# Side-chain replacements in a nanobody against an archaeal DUF86 protein

The target was a DUF86 domain-containing protein from Archaea, possibly a single domain of it: MKDRVYLLHILESIDLVEEYMRGKSKEDLEENQELQDAIIRRITVIGEAVKNISEELKKANTTIPWTNIAGTRDILVHKYFGVDLNMLWIVINEKLPDLKRKIRSIVQGL

The starting binder was a nanobody (VHH) of 117 residues: EVQLVESGGGLVQPGGSLRLSCAASGGTSIFNIYGWFRQAPGKEREFVAAIDADSGSTAYADSVKGRFTISADNSKNTAYLQMNSLKPEDTAVYYCAKLNDGLQPDWGQGTLVTVSS

The two are predicted to dock like this:
């Protein structure tokens, strides 16, 4: 039951990222700090939800590279986040859609 | 946390080639994305290339397109940067980065590439 809540939070956050990016190009993302911050916030929520997924579910679903960000985090707005925008673009357009598909599959099997 | 160790830097003549390696250990990330960046003396660090190690999708800075190729080998937790047709302006310390789940890069210590006759 707890796992299902966190899995749904992941899906909701991915949906929001897709909505924020609808009609947006890579150039739009690069030039819009507010959009960057919103996207980063949603992905941070995804990471936090992943931390709360049970070890049992993670062991049963090894096609997802589950991670846990331990310790201190500095997610404050980075002036140099632009140097990572190419990596963020890949996350938005490739990693999140793949994760969404996998998480939906897990939720359906619950 | 992820530890990254770069290797393969050195001195090379213009037109030459080098292959950089970035071995990752210690942790995993939901994103599995590597990047190469470089910093010349007195300049800001700049993006060179990135790869999604799961799908193989890549991105390159315009200044290196057609000359550099990024690749990854998940069985070795290693990313590579093949640098061909090197120019003096490619001289820099090259840094490997890997995105963690907080969208922060974990950085390697860097490897020096010098392109000079």
């Amino acid at each position: 039951m707890k796992d299902r809540v966190y899995l749904l939070h992941i899906l909701e956050s991915i949906d929001l990222v897709e909505e924020y990016m609808r009609g947006k190009s890579k150039e739009d993302l690069e030039e819009n700090q507010e959009l960057q911050d919103a996207i980063i916030r949603r992905i941070t929520v995804i990471g936090e939800a992943v931390k709360n997924i049970s070890e049992e579910l993670k062991k049963a679903n090894t096609t997802i590279p589950w991670t846990n960000i331990a310790g201190t985090r500095d997610i404050l707005v980075h002036k140099y986040f632009g140097v990572d925008l190419n990596m963020l673009w890949i996350v938005i357009n490739e990693k999140l859609p793949d994760l969404k598909r996998k998480i939906r599959s897990i939720v359906q099997g619950l | 946390e992820v530890q990254l160790v770069e290797s393969g830097g050195g001195l090379v003549q213009p037109g030459g080639s080098l292959r950089l390696s970035c071995a990752a250990s210690g942790g995993t990330s939901i994103f599995n994305i590597y990047g190469w960046f470089r910093q010349a003396p007195g300049k800001e660090r700049e993006f060179v290339a990135a790869i999604d190690a799961d799908s193989g999708s890549t991105a390159y800075a315009d200044s290196v397109k057609g000359r550099f190729t990024i690749s990854a080998d998940n069985s070795k937790n290693t990313a590579y940067l093949q640098m061909n047709s090197l120019k003096p302006e490619d001289t820099a310390v090259y840094y490997c980065a890997k995105l963690n789940d907080g969208l922060q890069p974990d950085w390697g210590q860097g490897t020096l590439v010098t392109v000079s006759s």

The site was largely helical, with adjoining loops. It included hydrophobic target residues such as I69, I75, M87 and I90, alongside polar and charged ones such as N68, D74, E94 and K95. Numbering runs sequentially along each chain and follows no antibody scheme.

All structures and binding changes described here were computed, and none was measured. Each mutant was built on the baseline, the best design up to that point, and compared with it. The starting binder could not be placed reliably on the target, so its contacts were unknown.

## Mutant 1: F31I and S57H

Binder F31 in CDR1 became a smaller, branched isoleucine, and S57 in CDR2 became histidine. Predicted binding was weaker. The pose remained uncertain, so no contacts could explain the decline.

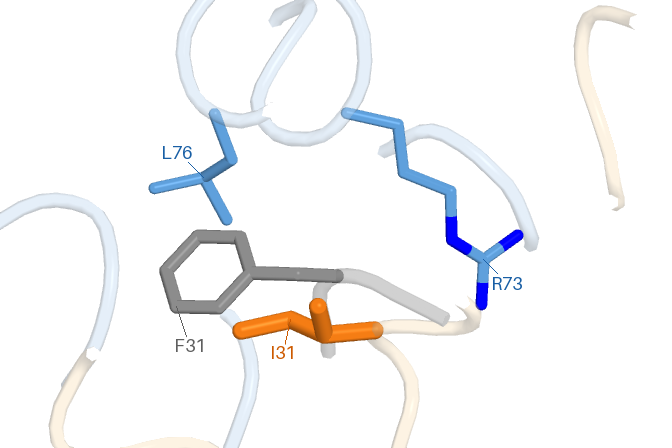
F31I near target R73 and L76, with the old binder overlaid on the new pose (old side chain gray, new orange, target residues blue). Dashes in these pictures mark polar contacts in a single prediction; the description keeps to bonds found in a majority of the models.

## Mutant 2: I33V and L99A

These replacements shortened hydrophobic side chains in the binder's CDR1 and CDR3. The pair was predicted to be deleterious. Less nonpolar surface was available for burial, but without a dependable pose that explanation was speculative.

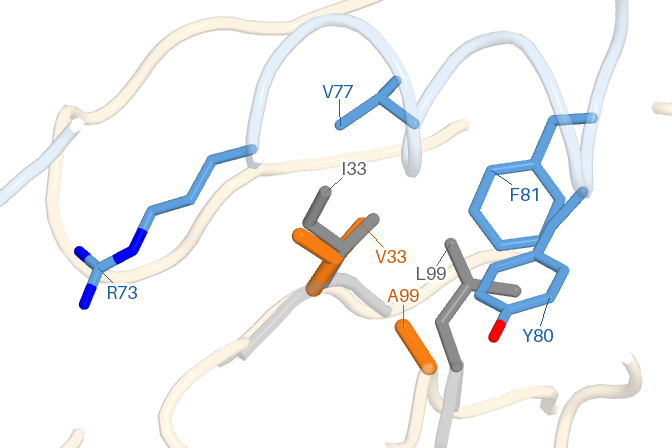
I33V and L99A near target R73, V77, Y80 and F81, with the old binder overlaid on the new pose.

## Mutant 3: S29R

A long, positively charged arginine replaced binder S29 in CDR1. Computed binding went down, and again no trustworthy arrangement emerged to show why.

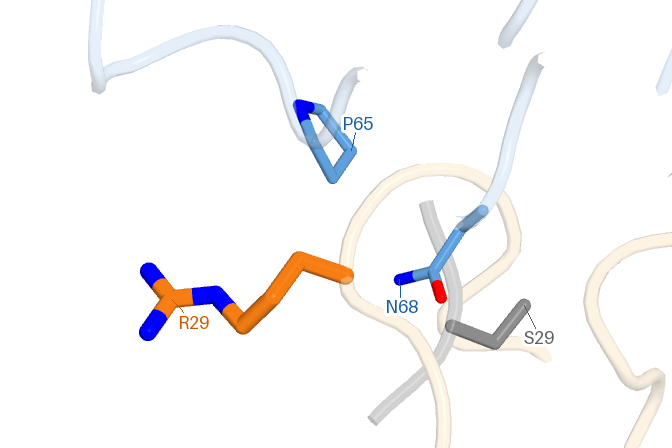
S29R near target P65 and N68, with the old binder overlaid on the new pose.

## Mutant 4: G35M and L103M

Flexible methionines replaced binder G35 in CDR1 and L103 in CDR3. This mutant was predicted to bind worse, and its placement stayed unresolved.

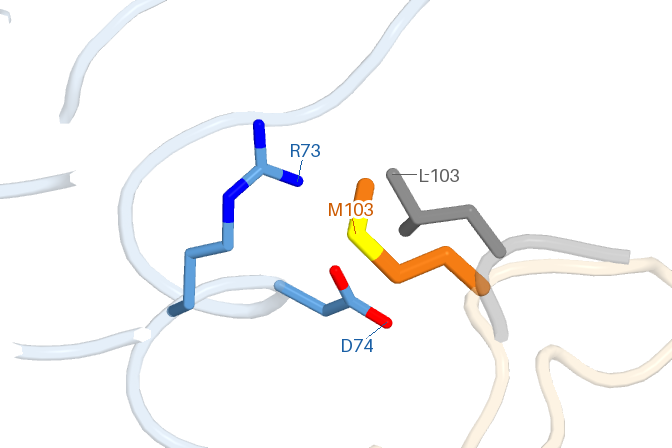
L103M near target R73 and D74, with the old binder overlaid on the new pose.

## Mutant 5: D101E and Q104E

In the binder's CDR3, one replacement lengthened an acidic side chain and the other added a negative charge. Predicted binding weakened, with no credible interface to interpret. The starting sequence was still the baseline.

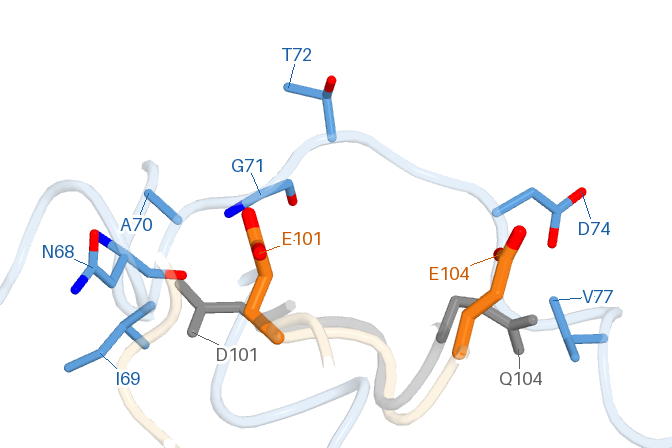
D101E and Q104E beside target N68, G71, T72, D74 and V77.

## Mutant 6: I30F and S57G

Binder I30 in CDR1 became aromatic, while S57 in CDR2 lost its side chain. Predicted binding was far stronger, and the mutant became the baseline.

A well-defined complex now appeared. Binder F30 lay against target P65, N68, I69 and L99, while G57 only grazed target I90 and E94. The ring plausibly anchored CDR1 on this mostly nonpolar patch, and glycine may have eased the fit of CDR2. Neither replacement was tested alone, so the gain belonged to the pair.

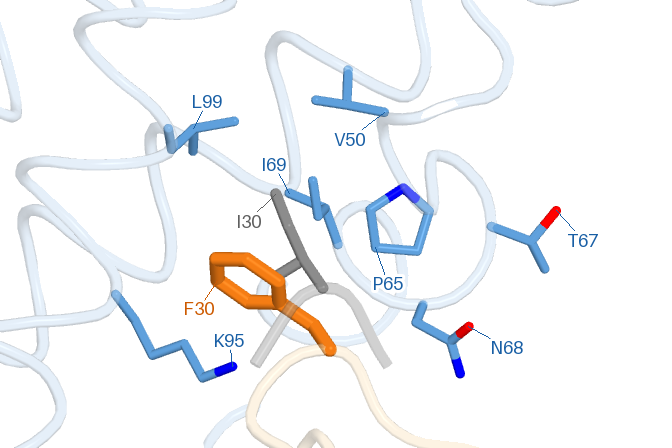
I30F beside target P65, N68, I69, K95 and L99.

## Mutant 7: G102F

Phenylalanine replaced binder G102 in CDR3, which had only brushed target I75. The replacement was predicted to be beneficial and was carried forward.

The ring rested against target D74, I75 and H78, although binder L103 lost its contact with target I40. Covering a surface that glycine had left nearly bare probably outweighed that loss.

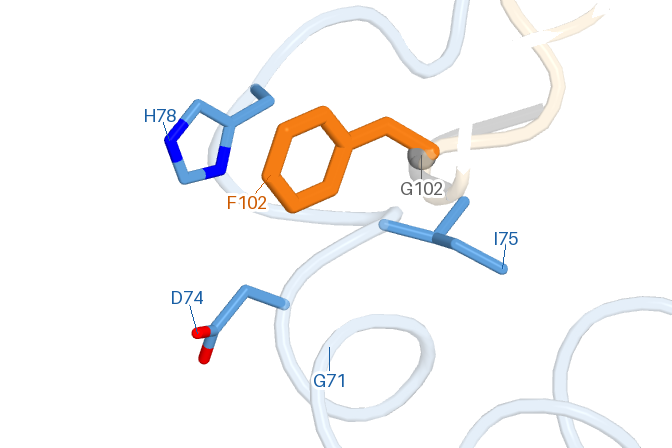
G102F beside target G71, D74, I75 and H78.

## Mutant 8: L99Y and F102H

Binder L99, which lay against target M87, became tyrosine. Binder F102, in contact with target D74, I75 and H78, became histidine. Computed binding went down sharply.

The model could no longer position the binder with confidence. Tyrosine may have crowded M87, or the smaller, more polar histidine may have covered I75 poorly; the two effects could not be separated.

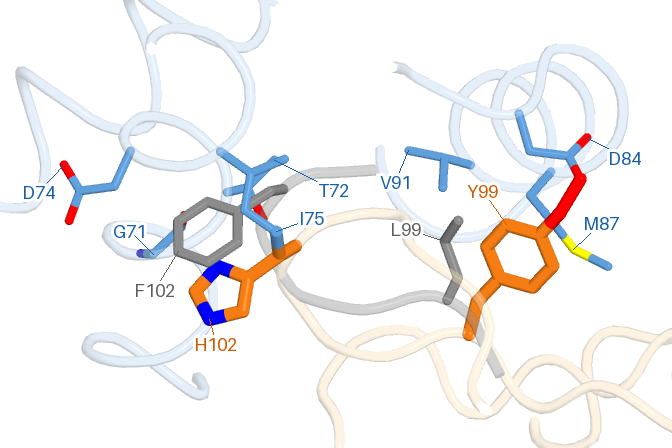
F102H and L99Y near target D74, I75, D84, M87 and V91.

## Mutant 9: G35P

Proline replaced binder G35, which made only marginal contact with target M87. The change was predicted to be strongly deleterious, and the pose became unreliable.

So small a contact could hardly explain the result. Proline restricts the backbone and lacks an amide hydrogen, so it more likely disturbed the strand supporting CDR1.

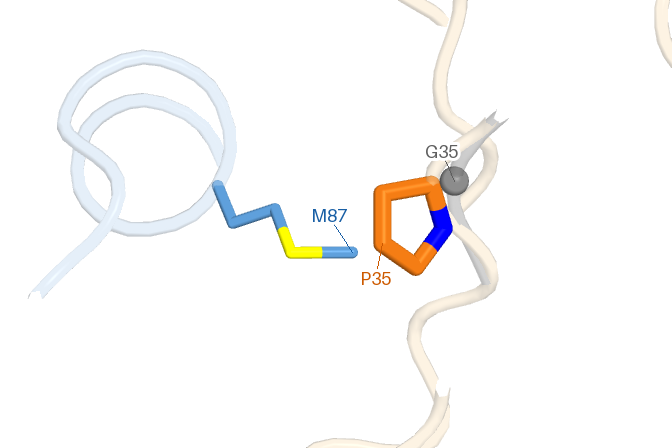
G35P near target M87, with the mutant overlaid on the earlier pose.

## Mutant 10: I51V and L103I

Binder I51 in CDR2, which just reached target I90, became valine. Binder L103, which sat against target I75 and V83, became isoleucine. The mutant was predicted to bind much worse.

V51 still grazed I90. I103 kept the leucine's partners, added target I43 and L88, and formed a main-chain hydrogen bond with target D84. Binder Q104 switched its hydrogen bond from the backbone of target G82 to that of K79. These contacts did not explain the decline, and showed that a more extensive interface need not be a more favorable one.

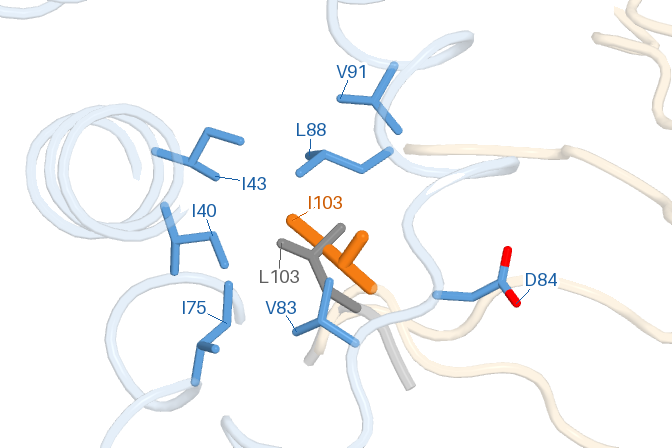
L103I among target I43, I75, V83, D84 and L88.

## Mutant 11: D52S

Serine replaced binder D52 in CDR2. The aspartate had touched target E94 and K95, forming a salt bridge with the lysine while lying close to the like-charged glutamate. The replacement was predicted to be roughly neutral and was not retained.

S52 made only light contact with target I90, E94 and K95, while binder F30 gained packing and a backbone hydrogen bond with K95. These gains, together with relief of the repulsion, may have offset the lost salt bridge.

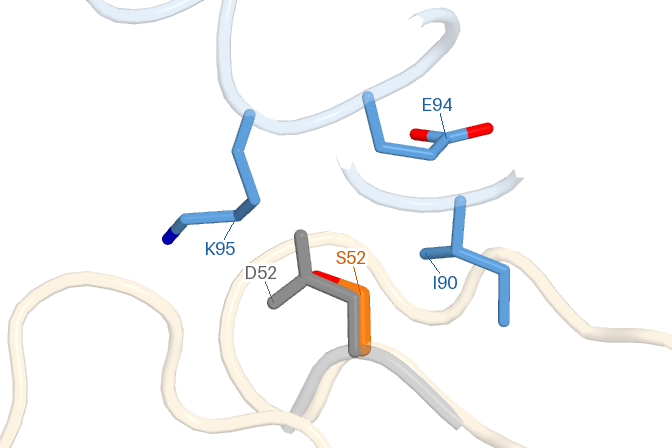
D52S beside target I90, E94 and K95.

## Mutant 12: F30R and I33V

Binder F30, on the patch formed by target P65, N68, I69 and L99, became arginine. Binder I33, against target M87, I90, V91 and K95, became valine. Predicted binding was far weaker, and the defined pose was lost.

A charged group would be expected to suit the F30 patch poorly, and valine would fill less space than isoleucine. Either or both could have been responsible.

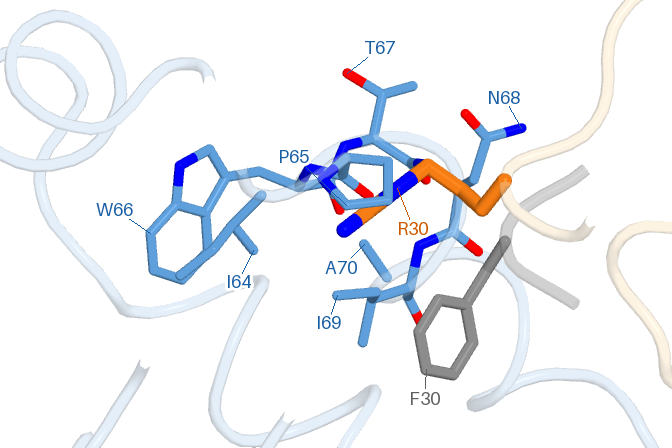
F30R near target P65, N68 and I69, with the mutant overlaid on the earlier pose.

## Mutant 13: S55W and F102Y

Tryptophan replaced binder S55 in CDR2, a hydrogen-bond partner of target E94. Tyrosine replaced binder F102, which touched target D74, I75 and H78. Computed binding went up, and both replacements entered the baseline.

W55 lay against target D98, and Y102 kept the same partners as phenylalanine. The backbone of binder G57 now hydrogen-bonded to E94, and target K95 gained contact with binder F31 while losing it with I33. The broad indole may have added useful surface, and the tyrosine hydroxyl may have suited its partly polar surroundings, but their shares were unknown.

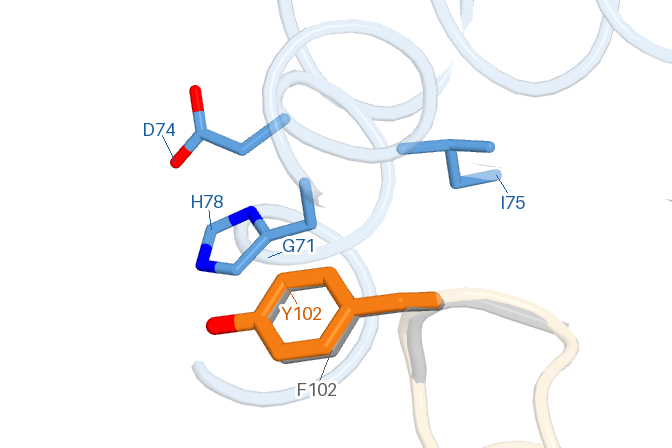
F102Y beside target G71, D74, I75 and H78.

## Mutant 14: I51L and Y102W

Binder I51, at the fringe of target I90, became leucine. Binder Y102, against target D74, I75 and H78, became tryptophan. Together they were predicted to be deleterious.

L51 remained peripheral, while W102 kept the tyrosine's contacts and hydrogen-bonded to the backbone of target G71. Binder L103 reached target L88, and binder Q104 gained contact with target G82 and a hydrogen bond to the K79 backbone. The contacts gave no reason for the loss. Both mutants altered at position 51 had fared worse, hinting at a structural role for I51, but each carried another replacement.

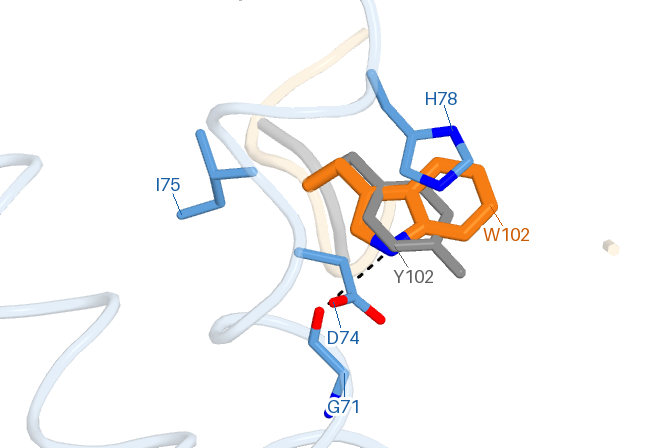
Y102W beside target G71, D74, I75 and H78.

## Mutant 15: Y34Q and D52F

Binder Y34 in CDR1, which skimmed target M87, became glutamine. Binder D52, which touched target I90 and E94 and was salt-bridged to K95, became phenylalanine. Predicted binding weakened greatly, and the pose was no longer dependable.

Since serine had been tolerated at position 52, loss of charge alone was an unlikely cause. The new ring may have been too bulky, or Y34 may have supported the binder's fold.

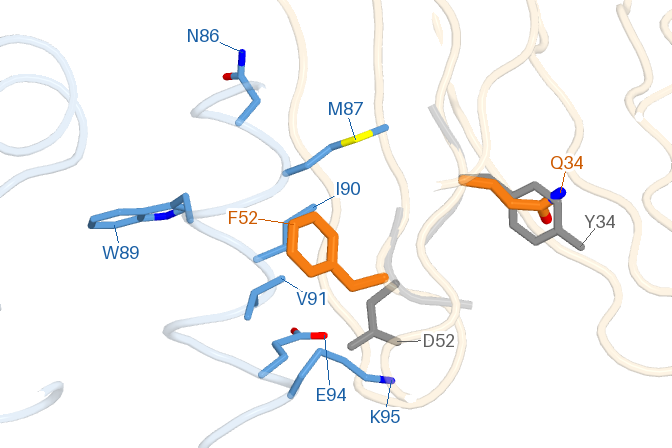
D52F and Y34Q near target M87, I90, E94 and K95, with the mutant overlaid on the earlier pose.

## Mutant 16: S29G and D52W

Glycine replaced binder S29, which lightly touched target N68, and tryptophan replaced D52 beside target I90, E94 and K95. The mutant was predicted to bind far worse and could not be placed with any certainty. Crowding at position 52 was again plausible, although glycine could also have loosened CDR1.

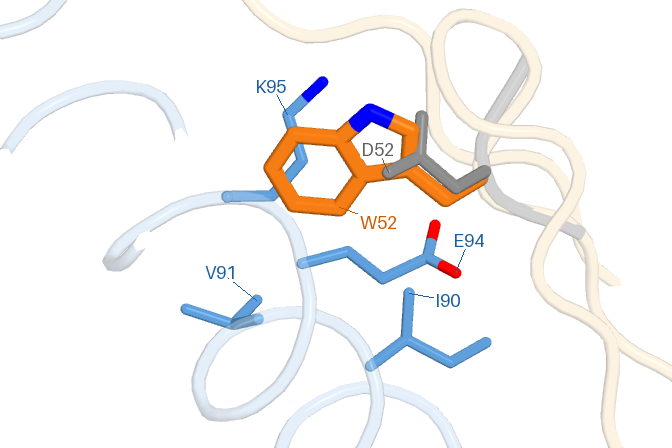
D52W near target I90, V91, E94 and K95, with the mutant overlaid on the earlier pose.

## Mutant 17: D52E and L99K

Binder D52, paired with target K95 and close to E94, was lengthened to glutamate. Binder L99, against target M87, became lysine. Computed binding dropped steeply, leaving no reliable pose.

Glutamate may have fitted poorly or approached E94 too closely, while lysine would have brought a charge to a hydrophobic contact. Neither cause was isolated.

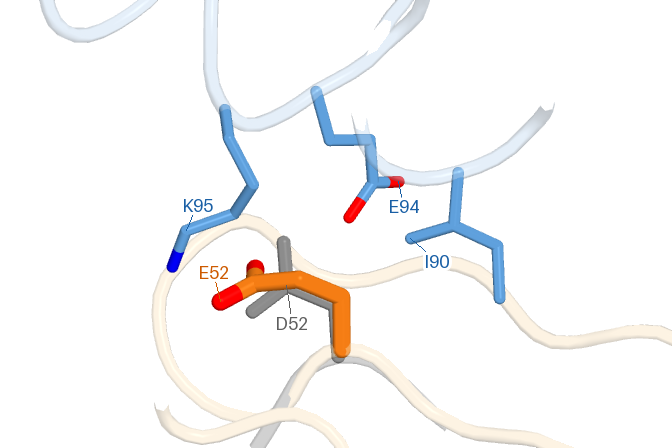
D52E near target I90, E94 and K95, with the mutant overlaid on the earlier pose.

## The resulting design

The best design was mutant 13, which differed from the start by I30F, S55W, S57G and G102Y. It had a confidently modelled interface and was predicted to bind far better than the starting nanobody.

Its sequence was: EVQLVESGGGLVQPGGSLRLSCAASGGTSFFNIYGWFRQAPGKEREFVAAIDADWGGTAYADSVKGRFTISADNSKNTAYLQMNSLKPEDTAVYYCAKLNDYLQPDWGQGTLVTVSS

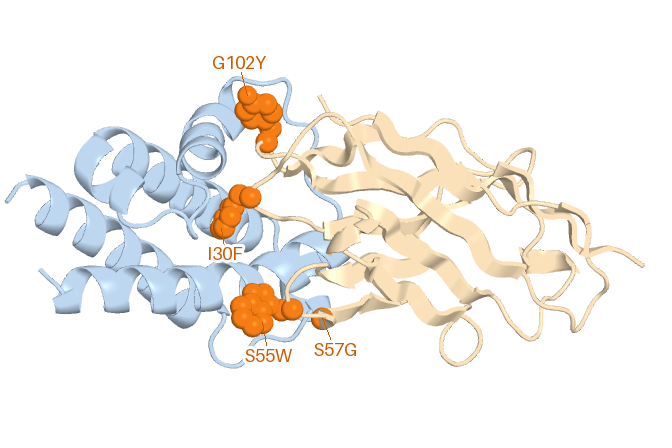
The final complex, with the target pale blue, the binder pale orange and side chains that differ from the start as orange spheres.

## What the predictions favored at this site

The predictions favored aromatic side chains on two target surfaces. The patch of P65, N68, I69 and L99 was covered by binder F30, and that of D74, I75 and H78 by phenylalanine or tyrosine at binder position 102. Only the phenylalanine at 102 was shown to help on its own.

Between these patches and beside them, the modelled interface was largely hydrophobic. Binder F31 met target T72, V91 and K95, and binder L103 met I75 and V83. Target M87 was covered by binder I33, L99 and the framework residue F37. Polar contacts completed the site, with binder T28 and D101 hydrogen-bonded to target N68, and binder Q104 to the backbone of target G82.

Around target E94, K95 and D98, the favored arrangement was a small residue at binder position 52, tryptophan at 55 and glycine at 57. Binder D52 and D54 both formed salt bridges with K95, although the one from D52 appeared dispensable.

The clearest feature to avoid was proline at binder position 35. On the weaker evidence of paired replacements, the predictions also disfavored positive charge at binder positions 30 and 99, larger side chains at 52, shortening of I33, and even conservative changes to I51 and L103.